Student: What are the two sequences?

Tutor: The target is small ribosomal subunit protein uS7: MARKKIVSGHLQKNAGQNNHLVTKFVNCVMKDGKKSVAQRVFNDALVLVENKIGEPPIDVFEKAIHNIKPSVEVKSRRVGGSTYQVPTEIKPSRQAALAIRWLLKFSRGRSEKGMANKLAAELMDAYNERGGAVKKKEDTHKMAEANKAFAHFRW

The starting design is an 81-residue minibinder: RREELERRLREARRIFEKYQEEQLRLSDRMERLIRRLEGTDYDDDAINDEYDRADDRKFAANRRAFAAFKEYQRIKALLAQ

Predicted complex (target, then binder):
Amino acid sequence: MARKKIVSGHLQKNAGQNNHLVTKFVNCVMKDGKKSVAQRVFNDALVLVENKIGEPPIDVFEKAIHNIKPSVEVKSRRVGGSTYQVPTEIKPSRQAALAIRWLLKFSRGRSEKGMANKLAAELMDAYNERGGAVKKKEDTHKMAEANKAFAHFRW
Amino acid sequence: RREELERRLREARRIFEKYQEEQLRLSDRMERLIRRLEGTDYDDDAINDEYDRADDRKFAANRRAFAAFKEYQRIKALLAQ
């Protein structure tokens, strides 16, 4: 019988494995079907976040996503020859999907070296209500306000 | 003087209407993309990328429309003096 239980290493694998947001996020990071690479990037980013903030990193991730989630967007509508920007509620599943996509988009656009560092920096910014993803959420909400001045304007 | 201001007023309105129409087209396209995404639990990368590009264009069109609207208001106030 072979001696089998020579086990090496302890790994922080699957941090937040049963968390729906984490699962959707890791799936979005995974490009060519390499889930293990995507999970490593996420885990490395969470280690960086924990070292800097000193909070449970999954809690930081969840708060960051919450701060990025948009609740309303505007849809352009034609009414009586005029175009209006109409505030429309976003479904919760779409809110989460948008927040995850914006977190990735604005992480990728950062200058830090390596995706784990980019993601950690964006997460920490979003946790503090800053960064590109939160800015996008804020701009999405402000678009309706930009149209207040046109509403019913007499040309 | 007044004729030039009136020309600029008309141009500002034309630009505003152009970019309001662009926003309308983009909004309609984005709604169609969202409906397609609903069947995928919002996970189709190609559709999401197309939505993101349309959204960026809509924000740009909104900024241009707003700038033209502000110019229109400014010139209208000058003509009322």

Student: Where do they meet?

Tutor: The binder has two helices joined by a loop. Helix 1 runs along the target's strands around S76 and T83. The loop and early helix 2 bring acidic side chains to target K24, R101, K105 and K136. Later helix 2 and early helix 1 cover a largely nonpolar stretch from target M143 to W155. All structures and outcomes here are model predictions, and experiments might show something different.

Student: What happens with D56→S and F69→H, both in helix 2?

Tutor: The pair is predicted to be deleterious. D56 forms a salt bridge with target K105, which serine cannot keep. F69 lies against target A149, F150, F153 and W155, while the more polar histidine retains only F153. Either loss could matter, and the start remains the baseline.

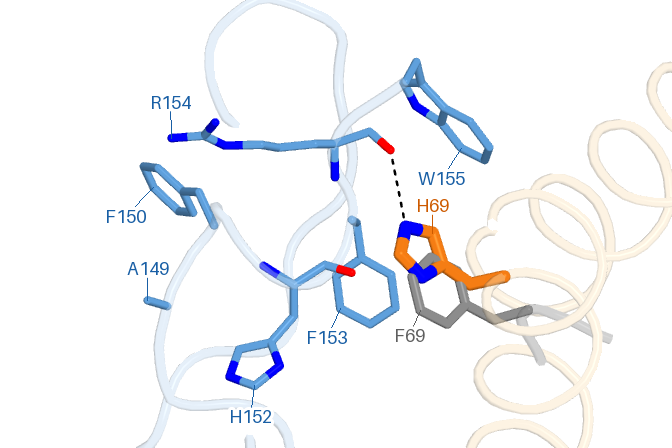
F69→H near target F150, F153 and W155, with the old side chain gray, the new one orange and target residues blue. Each close-up shows one of several predicted models, with close polar atoms joined by dashes; a bond that most other predictions lack is treated as absent in the text.

Student: And Q23→M in helix 1, with D43→E in the loop?

Tutor: Predicted affinity is higher, so this becomes the baseline. Methionine keeps the backbone hydrogen bond to target S76 and also leans on target Q85. E43 preserves the salt bridge to target K24. The added packing may help, though the changes are not separated.

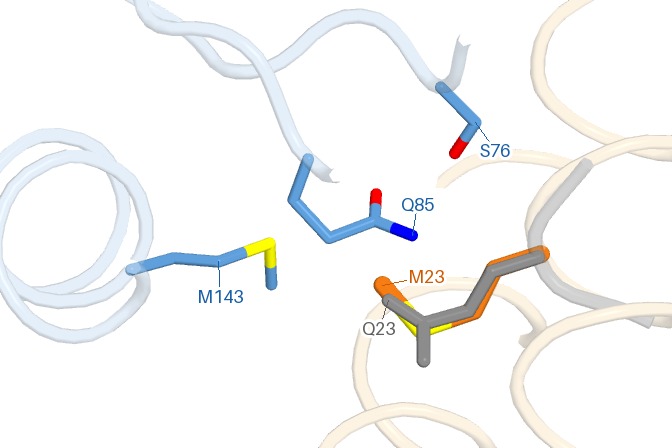
Q23→M with target S76, Q85 and M143.

Student: What about D55→R and K58→A in helix 2?

Tutor: They are predicted to be strongly deleterious. D55 pairs with target K136. Arginine finds target E73 and T140, but puts a positive charge beside that lysine. Alanine gives up K58's hydrogen bond to the backbone of target V74. Repulsion and the lost bond probably outweigh the new contacts.

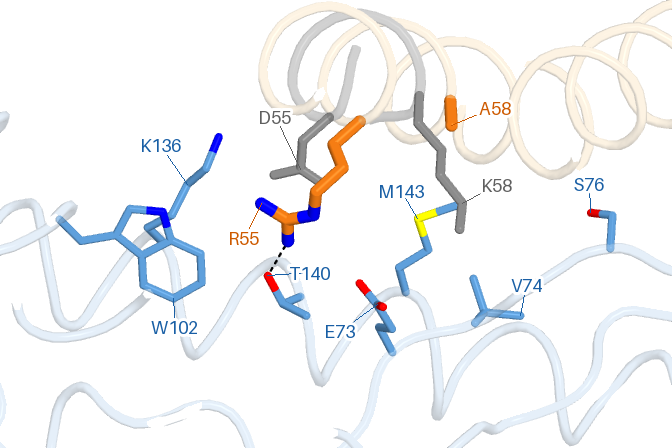
D55→R and K58→A among target E73, V74, K136 and T140.

Student: How do L24→F in helix 1 and F59→M in helix 2 fare?

Tutor: Together they are predicted to be neutral, and neither is kept. L24 rests on target S76, R77 and R78, whereas phenylalanine sits against T83, Y84 and Q85. M59 holds target D139 and M143 but loses K136 and T140. Both changes could be harmless, or they could cancel.

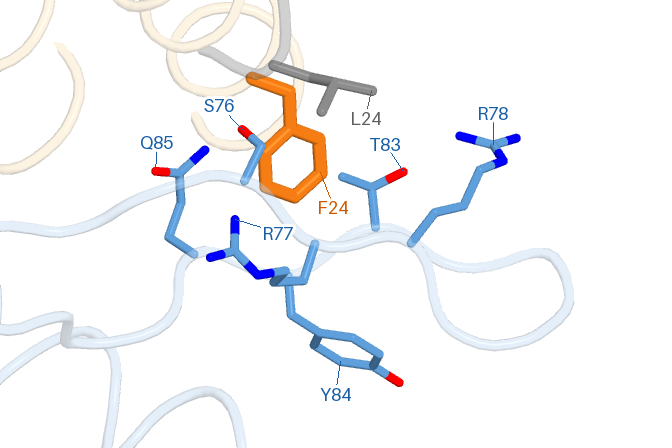
L24→F with target S76, R77, R78, T83, Y84 and Q85.

Student: Suppose we combine F16→L in helix 1 with D52→A in helix 2.

Tutor: Predicted affinity is much lower. Leucine still meets target F150 and W155, as F16 does, though with less surface to offer. Alanine removes the salt bridge to target R101, and binder D49 loses its own bridge to that arginine. The lost charge pairing is a plausible cause, but leucine may contribute.

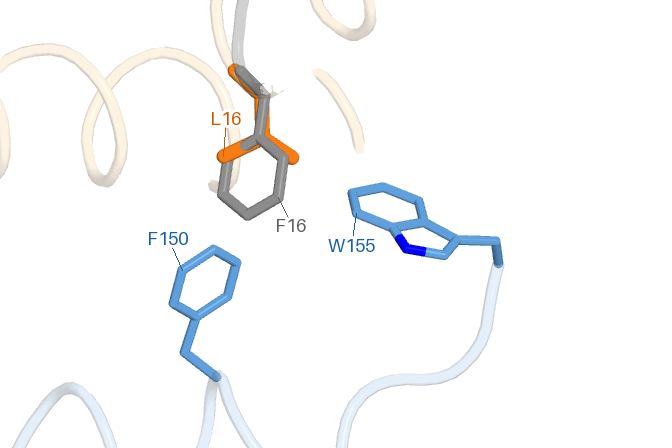
F16→L beside target F150 and W155.

Student: What do D49→P and D52→L do in helix 2?

Tutor: This design is predicted to be deleterious. In the baseline, D49 pairs with target K31 and R101, and D52 with R101. Leucine touches R101 without balancing its charge. Proline makes no lasting contact and may also strain the helix.

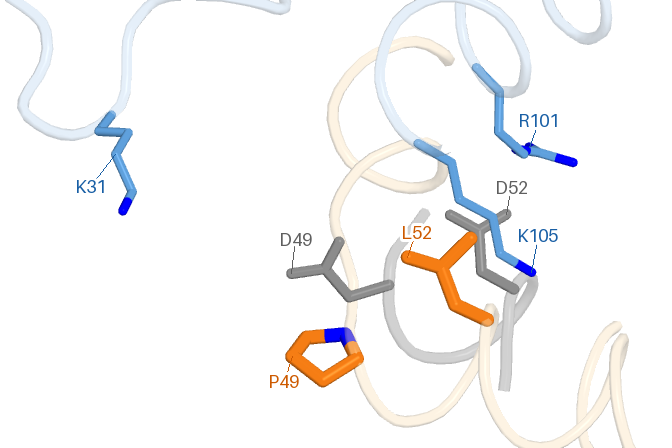
D52→L and D49→P near target K31, R101 and K105.

Student: And L37→V in helix 1, with K58→V?

Tutor: Predicted affinity falls sharply. Position 37 only grazes the target with either residue. V58 loses the bond to target V74's backbone, and binder S27 and E31 let go of target S76 and R77. The hold on the strand seems to loosen, and valine's poor fit to helices may add to the cost.

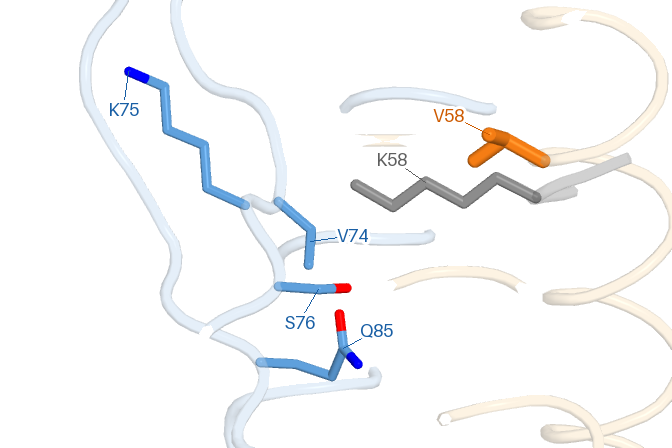
K58→V with target V74, K75, S76 and Q85.

Student: What about D49→S and F59→R?

Tutor: They are predicted to be deleterious. Serine gives up the bridges to target K31 and R101. R59 hydrogen-bonds to target T140, but loses the ring's contacts with D139 and M143 and brings like charge near K136. Both changes make the binder more positive, which probably suits this basic surface poorly.

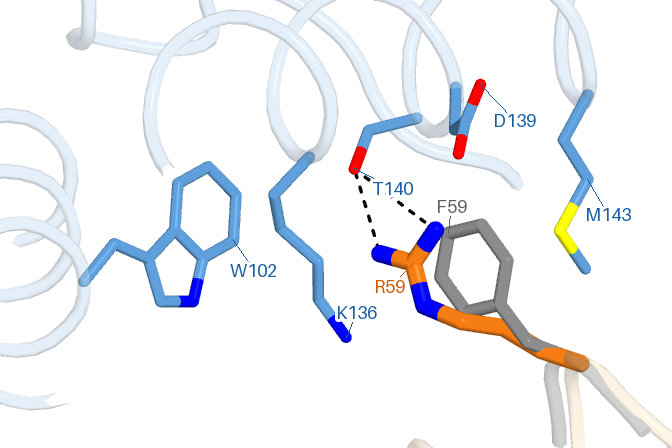
F59→R among target K136, D139, T140 and M143.

Student: And D49→Y with K58→N?

Tutor: Predicted affinity is lower. Tyrosine finds no stable partner in place of D49's salt bridges. Asparagine loses the bond to target V74 and only brushes M143, perhaps because it is too short.

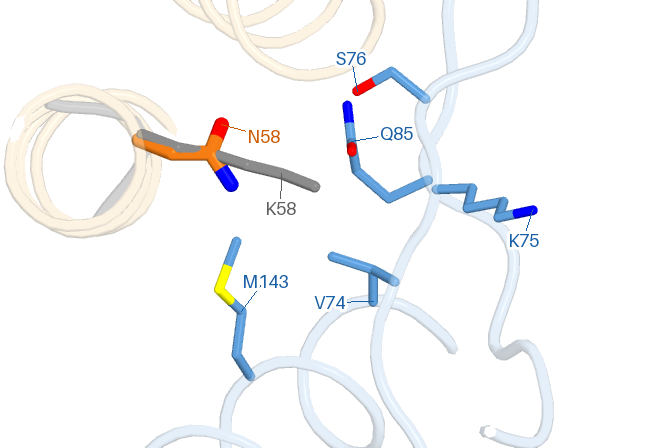
K58→N with target V74, S76 and M143.

Student: How about E31→V in helix 1, with F66→M and Y72→M in helix 2?

Tutor: The combination is predicted to be deleterious. Valine stays against target K75 but cannot pair with R77. M66 still touches target F150, while M72 keeps W155 and loses F153. Binder F16 and F69 also shed contacts nearby, so thinner cover over the aromatic patch may be the reason.

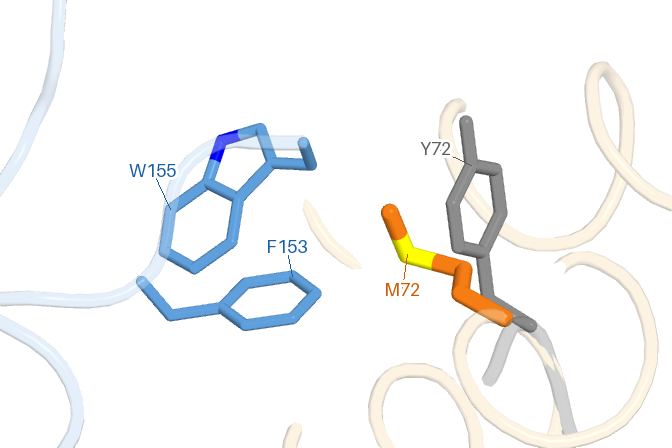
Y72→M beside target F153 and W155.

Student: What comes of E21→M in helix 1, Y42→R in the loop and F66→N?

Tutor: Predicted affinity drops. M21 loses the salt bridge to target R78 and the hydrogen bond to T83. Y42 lies across target S93, R94 and A97, where arginine finds no hold, and neighbouring binder D41 releases target K24. N66 leaves target F150. The losses are too scattered to single one out.

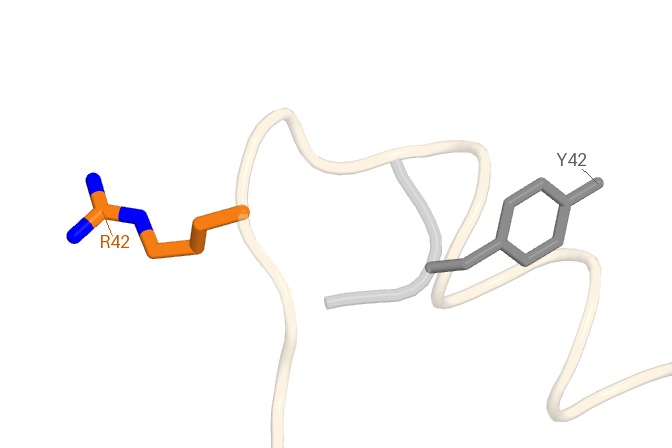
Y42→R with the old binder laid onto the new pose, and no target residue near enough to draw.

Student: What if L24→F comes with K58→R and N62→F in helix 2?

Tutor: This is predicted to be beneficial, and it becomes the baseline. F24 again moves to target T83, Y84 and Q85. R58 trades the V74 bond for contact with target M143, so that bond appears dispensable. N62 touches only M143, while phenylalanine also covers target A146 and F150. Filling that nonpolar surface is an appealing explanation, but no design isolates it.

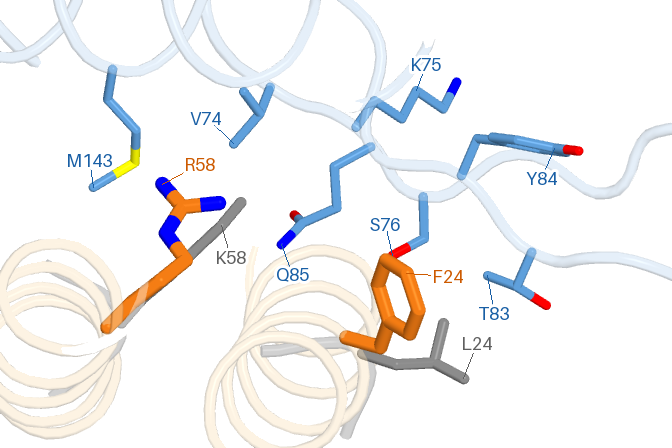
L24→F and K58→R with target V74, T83, Y84, Q85 and M143.

Student: And F24→Y with E31→A?

Tutor: The predicted effect is neutral, so the baseline stands. Tyrosine adds a hydrogen bond to target T83's backbone and keeps Q85, but loses Y84. Alanine gives up contact with target K75. Unless the effects cancel, binder E31 matters little here.

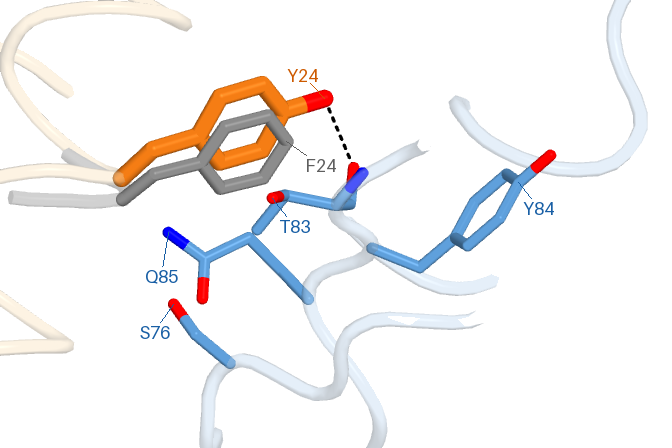
F24→Y with target T83, Y84 and Q85.

Student: What about Q20→F and S27→T, both in helix 1?

Tutor: Predicted affinity rises, and both enter the baseline. Q20 touches target F150, while phenylalanine spans F150, Y84 and Q85, linking the target's helix and strand. Threonine keeps serine's hydrogen bond to Q85 and, with its extra methyl group, nestles against target V74, K75 and S76. Both add packing, so either may contribute.

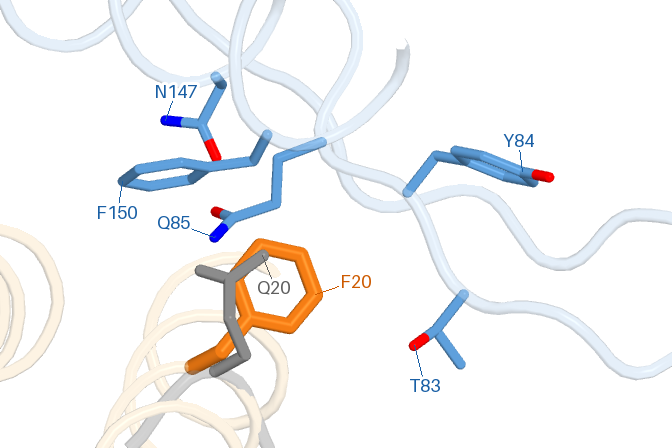
Q20→F among target Y84, Q85 and F150.

Student: How do R13→I and T27→Y in helix 1 fare with N48→D in helix 2?

Tutor: They are predicted to be strongly deleterious. I13 still touches target W155, and D48 even gains salt bridges to target K31 and R101. But Y27 loses target V74 and the bond to Q85, and binder F24 and E31 lose their bonds to target S76. Tyrosine may be too bulky there, though the other changes are not cleared.

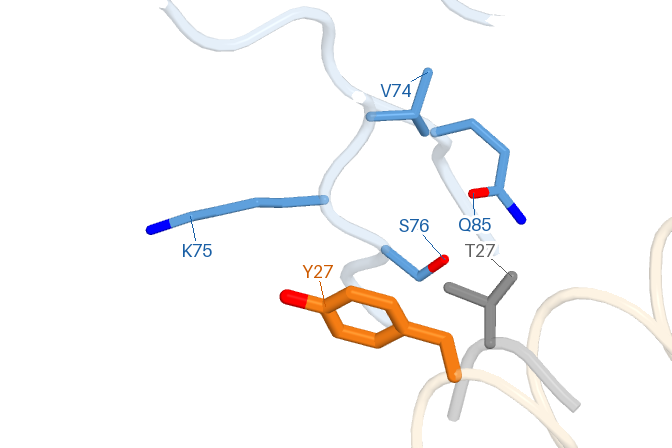
T27→Y with target V74, K75, S76 and Q85.

Student: And D56→Y with R58→I?

Tutor: Predicted affinity is lower. Tyrosine loses the salt bridge to target K105, as serine does, and gains nothing lasting. Isoleucine still contacts target M143, though binder M23 slips off target Q85. The missing acid may matter, and so may the shorter side chain at 58.

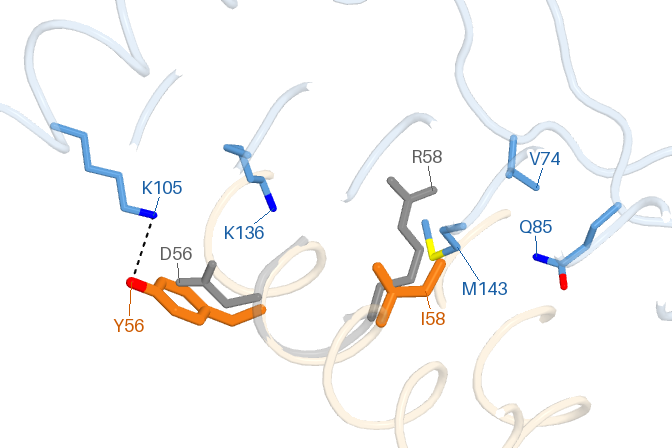
R58→I and D56→Y near target K105, K136 and M143.

Student: What about F66→A, Q73→K and I75→V, late in helix 2?

Tutor: They are predicted to be neutral and are not kept. Alanine gives up most of F66's contact with target A146 and F150. K73 touches target F153 as glutamine does, and position 75 has no lasting target contact either way. The ring at 66 seems expendable, perhaps because binder F20 and F62 now also cover F150.

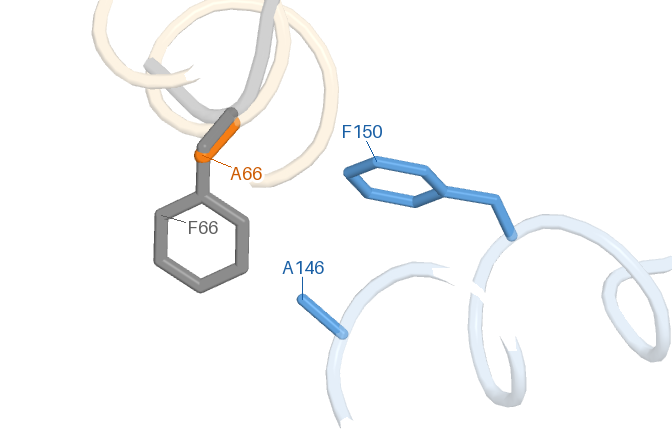
F66→A beside target A146 and F150.

Student: And R13→K with Y72→H?

Tutor: Predicted affinity is about the same, so the baseline stays. Lysine lies against target W155 as arginine does. Histidine keeps both target F153 and W155, unlike methionine, suggesting that a flat ring is enough at 72.

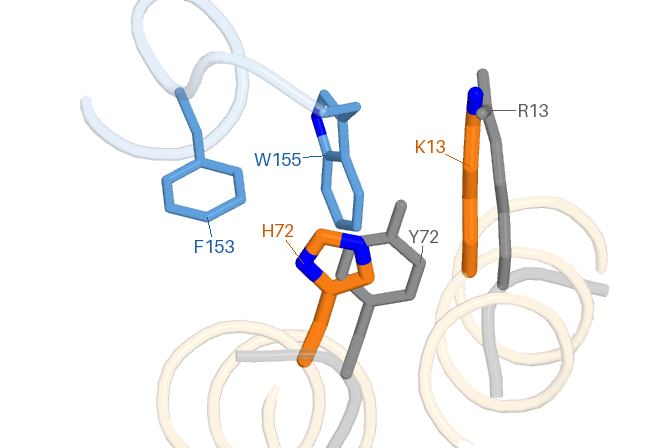
Y72→H and R13→K with target F153 and W155.

Student: Which design is best overall?

Tutor: The one carrying Q20→F, Q23→M, L24→F, S27→T, D43→E, K58→R and N62→F. Its predicted affinity is much higher than the start's, and its modelled interface is confident.

Its sequence is: RREELERRLREARRIFEKYFEEMFRLTDRMERLIRRLEGTDYEDDAINDEYDRADDRRFAAFRRAFAAFKEYQRIKALLAQ

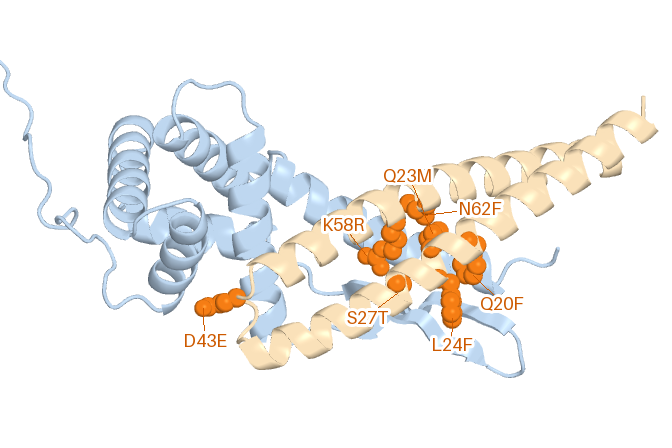
The whole final complex, with the target pale blue, the binder pale orange and side chains that differ from the start as orange spheres.

Student: So what does this target want from a binder?

Tutor: The predictions favor broad nonpolar packing beside an acidic patch, although every change comes with others, so individual roles are inferred. Phenylalanines at binder 16, 20, 59, 62 and 69, with a ring at 72, cover the target from M143 to W155. Against the strands, the predictions favor methionine at 23, an aromatic at 24 and a small threonine at 27. At binder 58 they prefer a long basic side chain.

They also favor acids at binder 49, 52, 55 and 56, facing target R101, K136 and K105, and a loop that keeps Y42 with acids near target K24. Binder 31, 66 and 73 look more tolerant. The changes to avoid, on these predictions, are removing those acids, placing positive charge beside target K136, shortening 58, putting a bulky ring at 27 and making 69 more polar.